Researcher: A metal-binding cysteine marks this site on bacterial peptide deformylase, the enzyme that removes the formyl group from new proteins.

The target sequence is: MAMLPILQYPHSRLKTVAALHEISAQTHDIINSMFETMYQSNGIGLAATQCDIHQQIIVIDLQKPDSKPLHLINPKIIELSGEQDSEEGCLSFPGVYDMVKRAMHVKVKAIDKDNNPFELEATGLLAAAIQHEIDHLNGALFIERLSILKKQRAIEKYNKLRSRNI

The starting minibinder, 68 residues long, is: MRVFVELKATREEAKKLREEIGERVAMMWGDSKGNWVMIVNVPDEESFERLKELVKKKWPKAIVEVLQ

Backbone model:
Amino acid sequence: MAMLPILQYPHSRLKTVAALHEISAQTHDIINSMFETMYQSNGIGLAATQCDIHQQIIVIDLQKPDSKPLHLINPKIIELSGEQDSEEGCLSFPGVYDMVKRAMHVKVKAIDKDNNPFELEATGLLAAAIQHEIDHLNGALFIERLSILKKQRAIEKYNKLRSRNI
Amino acid sequence: MRVFVELKATREEAKKLREEIGERVAMMWGDSKGNWVMIVNVPDEESFERLKELVKKKWPKAIVEVLQ
Repeated sequence: MAMLPILQYPHSRLKTVAALHEISAQTHDIINSMFETMYQSNGIGLAATQCDIHQQIIVIDLQKPDSKPLHLINPKIIELSGEQDSEEGCLSFPGVYDMVKRAMHVKVKAIDKDNNPFELEATGLLAAAIQHEIDHLNGALFIERLSILKKQRAIEKYNKLRSRNI
Repeated sequence: MRVFVELKATREEAKKLREEIGERVAMMWGDSKGNWVMIVNVPDEESFERLKELVKKKWPKAIVEVLQ
């Protein structure tokens, strides 16, 4: 079991655009480490960018009794529809939550850790989580989707919380 | 111990619950349809039962379960 580091805002490498992942001998270990890191950090989603791994890998587990953990390699959103407001947090911006506009429905293509292509349709909370994690692969945190005033207030709150914990 | 909470609530209700539980809320996500998930850290079984009672009193259909 290997915990990965989680880069914390304003670390510059959170803005790195992730490269396509080529399936390799390390793929299973990377995904397993990302899940373990997510669970131990009390998250529901994690992107490899947050772990300073600049390849297109995300993991999601809403942890509902009937939900299953998901890993998506090289995810590409192929359909977006509808609109929702999603209250989100982020392991790279801990302690701060705010409303972000997301599509209500997403259709995404990806491959799994065994190199099998698949498509996934998601709505609601899962759809928001997928969009959130894909944003990370494009170098964006959820606070970039807030108004200028809300973003400023989110950063102020984050800095206050961070100073107490450090 | 980590506790999963899922409930249907307004945003105002969910934020009030988060404030009431305090710093032990490790994660919270919600959507505009009023679906909320939280992970809450509690130190012991008695704290878990108190959290469960707090949540289920107002949201009897909420899910409140200890995670692995």

Modeller: The structures and binding effects here are all computed predictions, not experimental findings.

Researcher: Does E6D, in the binder's first strand, improve affinity?

Modeller: Yes, predicted affinity improves greatly, and this becomes the working design. Aspartate keeps glutamate's packing and salt bridge with target K64, so the shorter acid may simply fit better. Elsewhere, binder D31 meets target L125 and binder V37 meets K64, while binder R2, R11 and W29 lose contact with target Q63, D98 and L125, respectively.

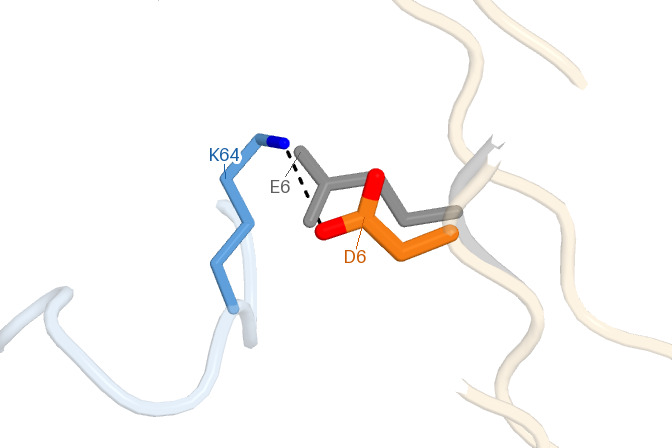
E6D beside target K64, with the old side chain gray, the new one orange and the target blue. Here and below, any dashes link polar atoms that lie close in one sampled model; some don't hold up in repeat predictions, and the text doesn't count them.

Researcher: Claim: A26K, in the second strand, makes a better binder than the working design. Agree or disagree?

Modeller: Agree, it is predicted to bind better, and the edit is kept. Like alanine, lysine rests against target N42 and hydrogen-bonds through its backbone to target Y97. Binder W29 and V37 gain contact with target L125, suggesting an indirect benefit.

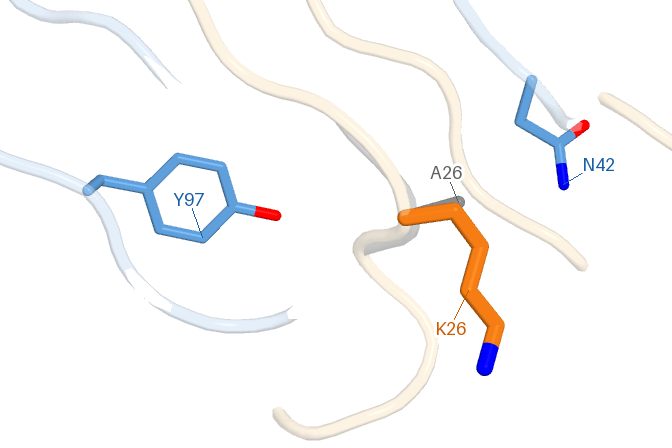
A26K with target N42 and Y97.

Researcher: Does the loop edit S32G hurt binding?

Modeller: Yes, predicted binding suffers badly. Serine touches target Q84 and makes a backbone-to-backbone hydrogen bond with target D85. The glycine variant has no reliable placement, perhaps because the loop becomes too flexible.

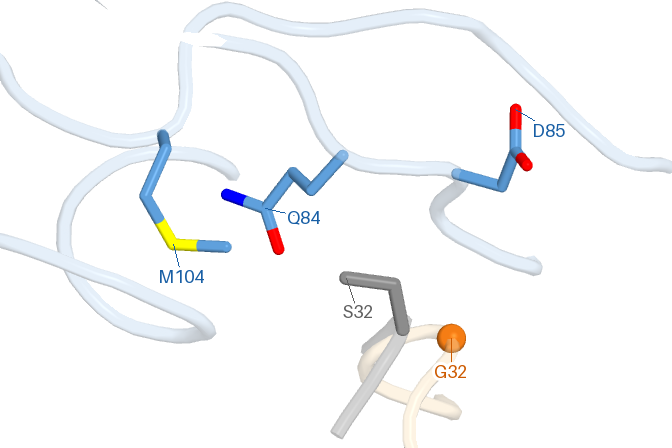
S32G with target Q84, D85 and M104.

Researcher: Does D31L, in the second strand, raise affinity?

Modeller: No, modelled affinity drops sharply. Aspartate lies against target G124 and L125 and hydrogen-bonds to the L125 backbone. Leucine's side chain cannot make that bond, which may explain why no dependable complex emerges.

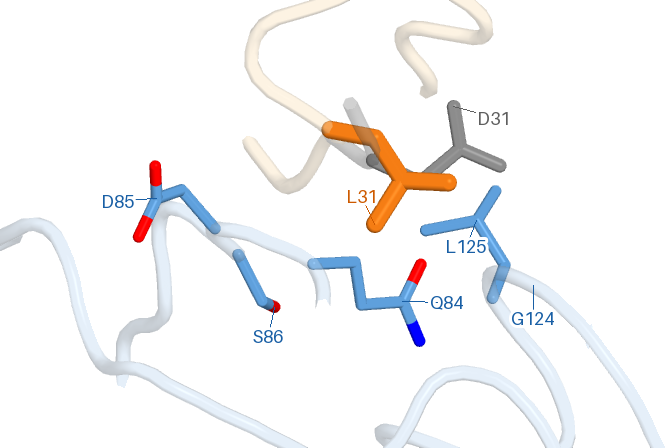
D31L with target Q84, D85, S86, G124 and L125.

Researcher: Claim: R18M, in the first helix, beats the working design. Agree?

Modeller: Disagree; it is predicted to bind far worse. Arginine forms a salt bridge with target E87 and leans on target Y97, whereas methionine finds no lasting partner. Binder K15 picks up E87, apparently without making up the loss.

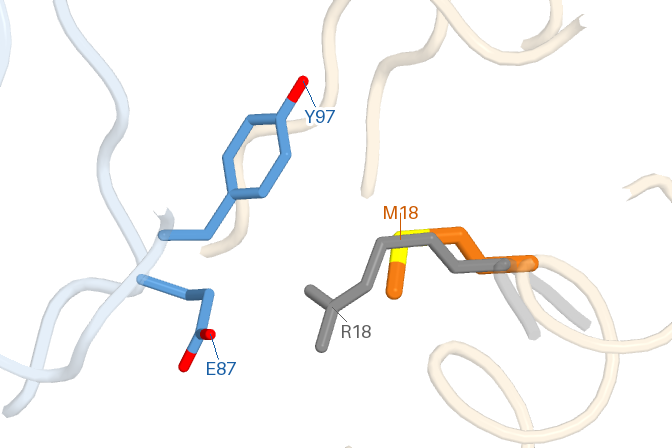
R18M with target E87 and Y97.

Researcher: Does S32V, in the loop, harm binding?

Modeller: Yes, severely, in the prediction. Serine's contacts with target Q84 and D85 give way to an uncertain binding arrangement. Branched valine may suit this turn poorly.

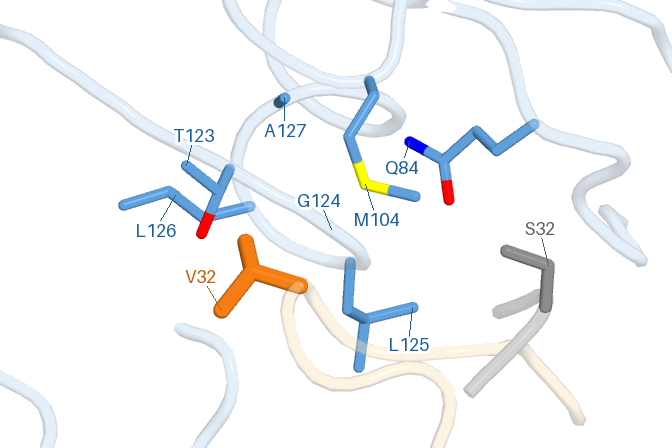
S32V laid onto the earlier design's pose, with target Q84, M104, G124 and L125.

Researcher: Does affinity improve with D6I, in the first strand?

Modeller: No, computed affinity drops. Isoleucine still touches target K64 but offers no complementary charge, a possible cost. Among other shifts, binder R18 loses its salt bridge to target E87 and approaches the similarly positive target K157, although binder E23 gains a bridge to target R164.

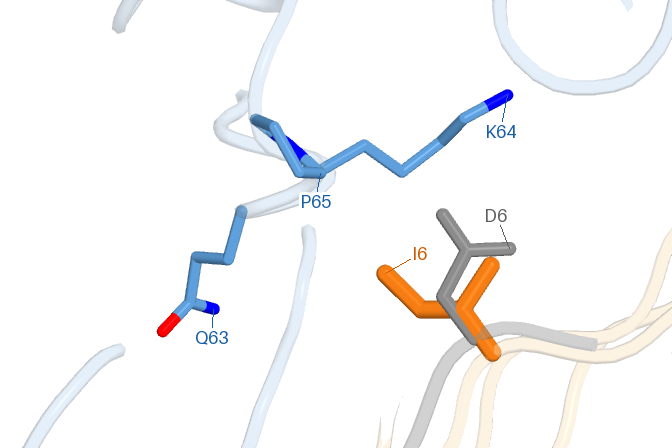
D6I with target Q63, K64 and P65.

Researcher: Claim: the loop variant S32T is a better binder. Agree or disagree?

Modeller: Disagree; expected binding is far worse. Threonine keeps the backbone bond to target D85 but rests on D85 instead of Q84, and binder M27 shifts from target I44 to L91. A hydroxyl alone seems insufficient to replace serine.

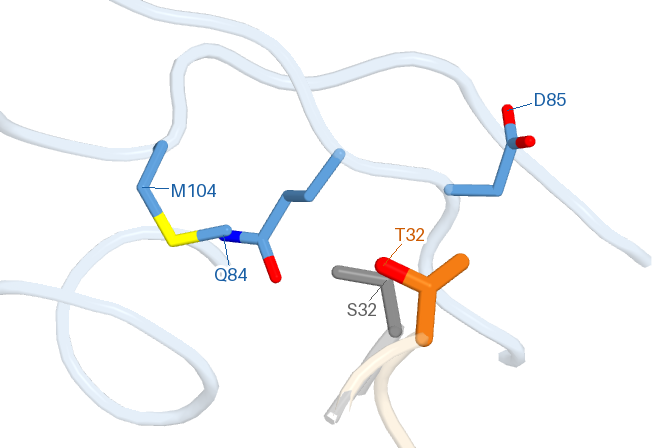
S32T with target Q84, D85 and M104.

Researcher: Does N35P, in the third strand, hurt binding?

Modeller: Yes, predicted binding falls steeply. Asparagine has no stable target contact, yet the variant cannot be placed reliably. Proline restricts the backbone and lacks an amide hydrogen, so it may distort the binder's own sheet.

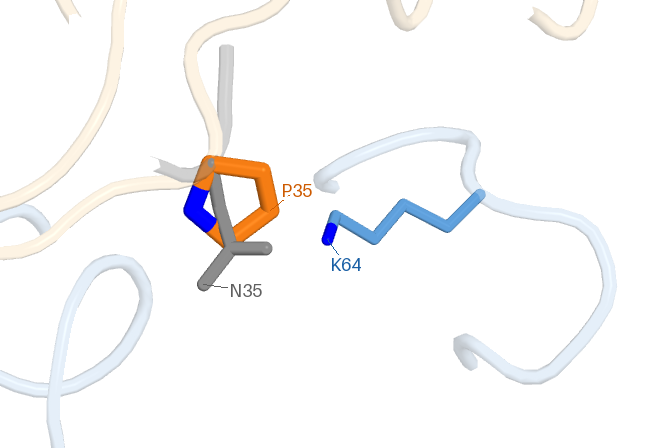
N35P laid onto the earlier design's pose, with target K64.

Researcher: Does the loop edit S32N improve affinity?

Modeller: No, modelled affinity is much lower. Asparagine still touches target Q84 but loses the backbone bond to D85, while binder M27 leaves target I44 for G89 and L91. The loop may sit differently without serine.

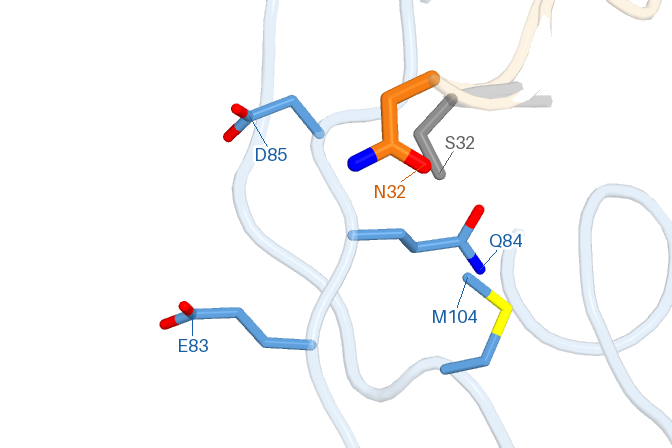
S32N with target E83, Q84, D85 and M104.

Researcher: Claim: F4L, in the first strand, outperforms the working design. Agree?

Modeller: Agree, it is predicted to bind far better, and it joins E6D+A26K in the working design. Phenylalanine presses on target Q63 and K64, whereas leucine only grazes the loop from L62 to P65. Binder R2 gains packing against target Y39 and a hydrogen bond to Q63, so less bulk may let this edge settle. The gain comes despite losses elsewhere, including binder R18 giving up target E87 and nearing K157.

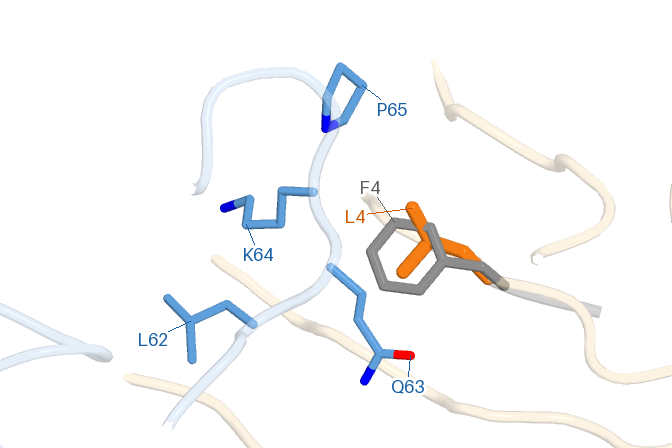
F4L with target L62, Q63, K64 and P65.

Researcher: Does R2Q, in the same strand, weaken binding?

Modeller: No, predicted binding is essentially unchanged, and arginine stays. Glutamine keeps the hydrogen bond to the target Y39 backbone, trading Y39 packing and the Q63 bond for packing and bonding with target N42. The charge seems dispensable.

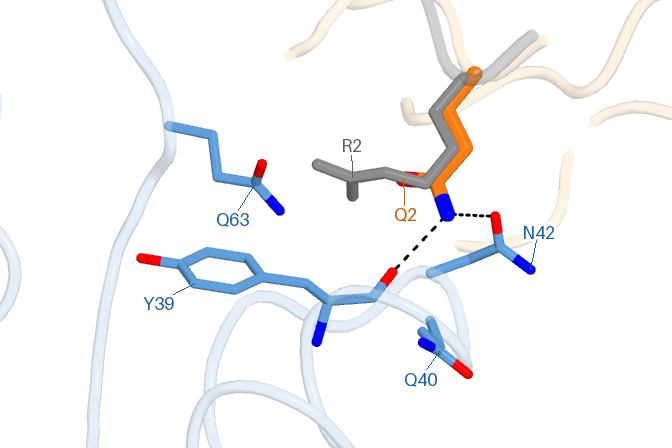
R2Q with target Y39, Q40, N42 and Q63.

Researcher: Does I39Q, in the third strand, increase affinity?

Modeller: No, computed affinity is about steady, so isoleucine remains. Glutamine keeps the packing against target N42 and adds hydrogen bonds to N42 and Q63. These may only repay the cost of taking a polar group out of water.

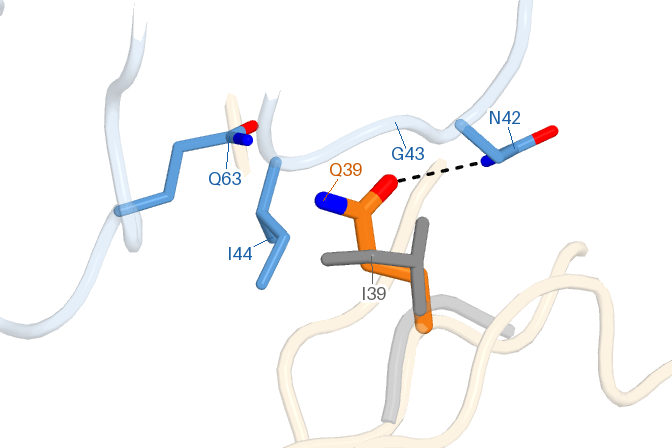
I39Q with target N42, G43, I44 and Q63.

Researcher: Claim: S32L, in the loop, gives a better binder. Agree or disagree?

Modeller: Disagree; it is expected to bind far worse. Leucine retains the backbone bond to target D85 and adds packing against D85 and M99. However, salt bridges from binder R11 to target D98 and binder E23 to target R164 disappear, and binder D31 leaves target G124. The extra bulk may displace the binder.

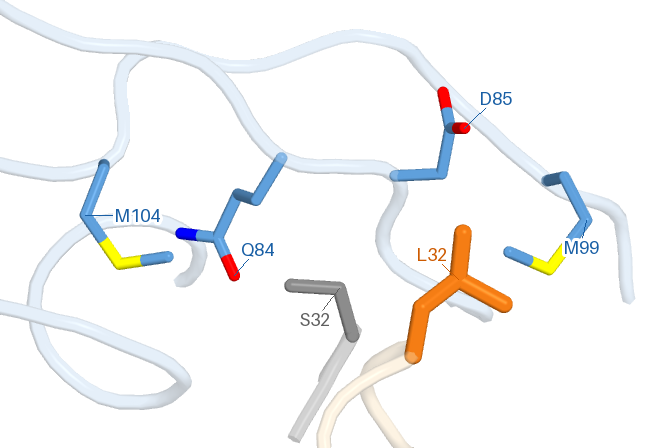
S32L with target Q84, D85, M99 and M104.

Researcher: Does L4I, in the first strand, hurt binding?

Modeller: No, modelled binding is about the same, and leucine stays. Light contact along the target loop becomes packing against Q63, while binder D6 loses its salt bridge to target K64. Either medium-sized aliphatic side chain appears acceptable.

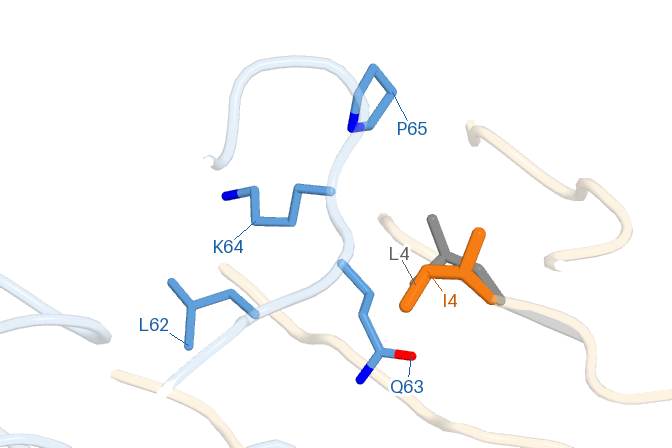
L4I with target L62, Q63, K64 and P65.

Researcher: Does L4E, at the same position, improve affinity?

Modeller: No, predicted affinity drops heavily. Leucine brushes target L62 through P65, but glutamate yields no trustworthy arrangement. Despite nearby K64, this spot may be too sheltered for a charge.

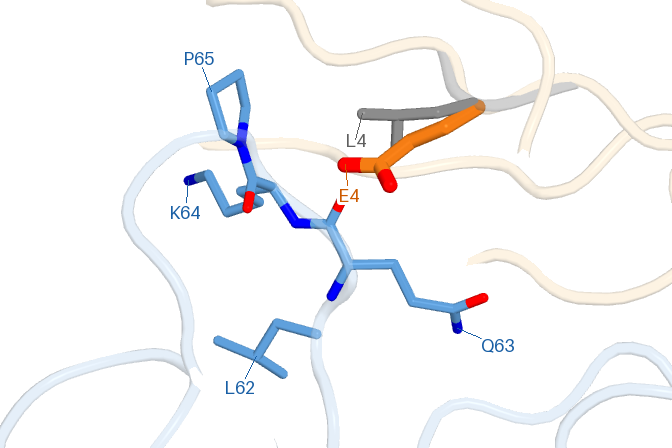
L4E laid onto the earlier design's pose, with target L62, Q63, K64 and P65.

Researcher: Claim: W36S, in the third strand, beats the working design. Agree?

Modeller: Disagree; it is predicted to bind worse. Tryptophan's packing against target E87 gives way to a backbone hydrogen bond to target K64. Binder R11 loses its salt bridges to target E87 and D98, though binder R18 regains E87. The large ring may help organize this charged patch.

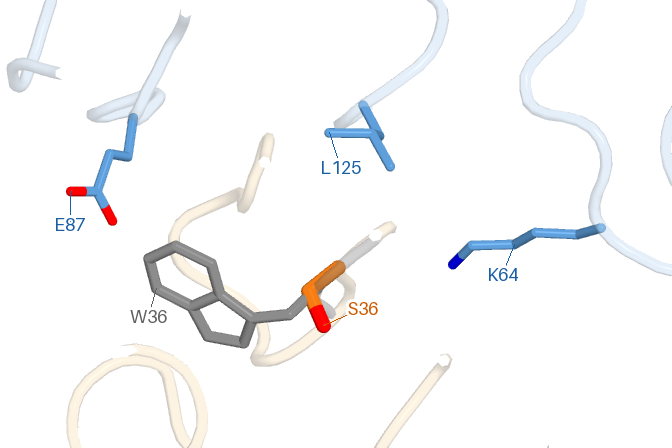
W36S with target K64, E87 and L125.

Researcher: Does V37N, next along that strand, harm binding?

Modeller: Yes, computed binding is far weaker. Valine rests against target K64, while the asparagine variant has no convincing placement. Asparagine is more polar and less suited to strands, and either property could be responsible.

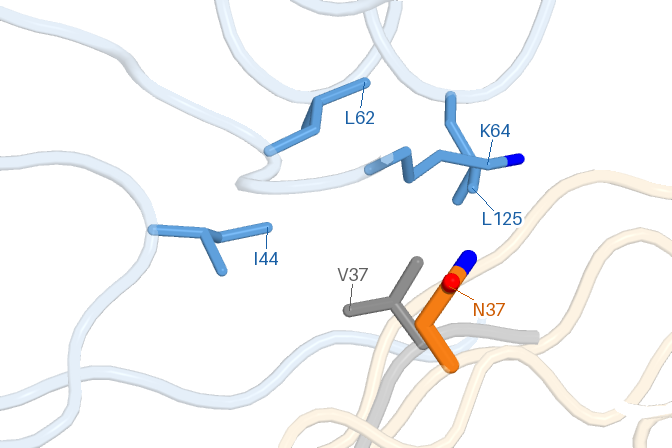
V37N laid onto the earlier design's pose, with target I44, L62, K64 and L125.

Researcher: Which design is best overall?

Modeller: F4L+E6D+A26K, which has a confidently modelled interface and is predicted to bind far better than the start.

Its sequence is: MRVLVDLKATREEAKKLREEIGERVKMMWGDSKGNWVMIVNVPDEESFERLKELVKKKWPKAIVEVLQ

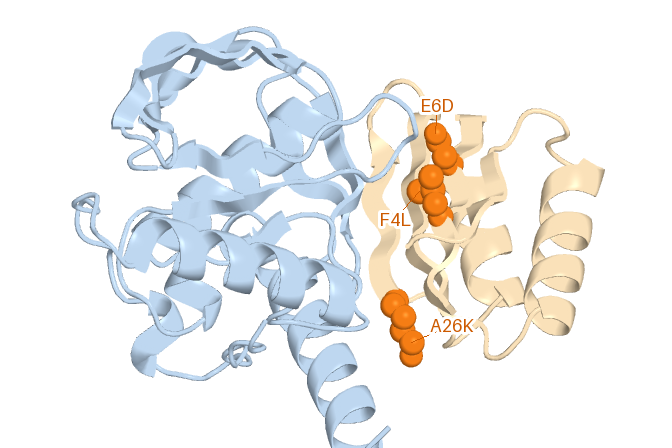
The whole final complex, with the target pale blue, the binder pale orange and side chains that differ from the start as orange spheres.

Researcher: What does this target want from a binder?

Modeller: The predictions favor an interface centred on the binder's second strand. Binder M27 covers target G89, C90 and L91; binder W29 nestles among target I44, E88, L125, A128, A129 and H132; and binder G30 pairs backbones with target E87. No variant alters these binder residues, so their importance is inferred from contacts.

Nearby, the predictions favor aspartate at binder position 31, bonding to the target L125 backbone, and serine at 32, where glycine, valine, threonine, asparagine and leucine all fare far worse. Facing the target's K64 loop, they favor leucine or isoleucine at 4, a short acid at 6 and nonpolar valine at 37. They also prefer arginine at 18, lysine at 26 and tryptophan at 36, while 2 and 39 tolerate glutamine. The predictions argue against glutamate at 4, proline at 35, and assuming that extra contacts will improve predicted binding.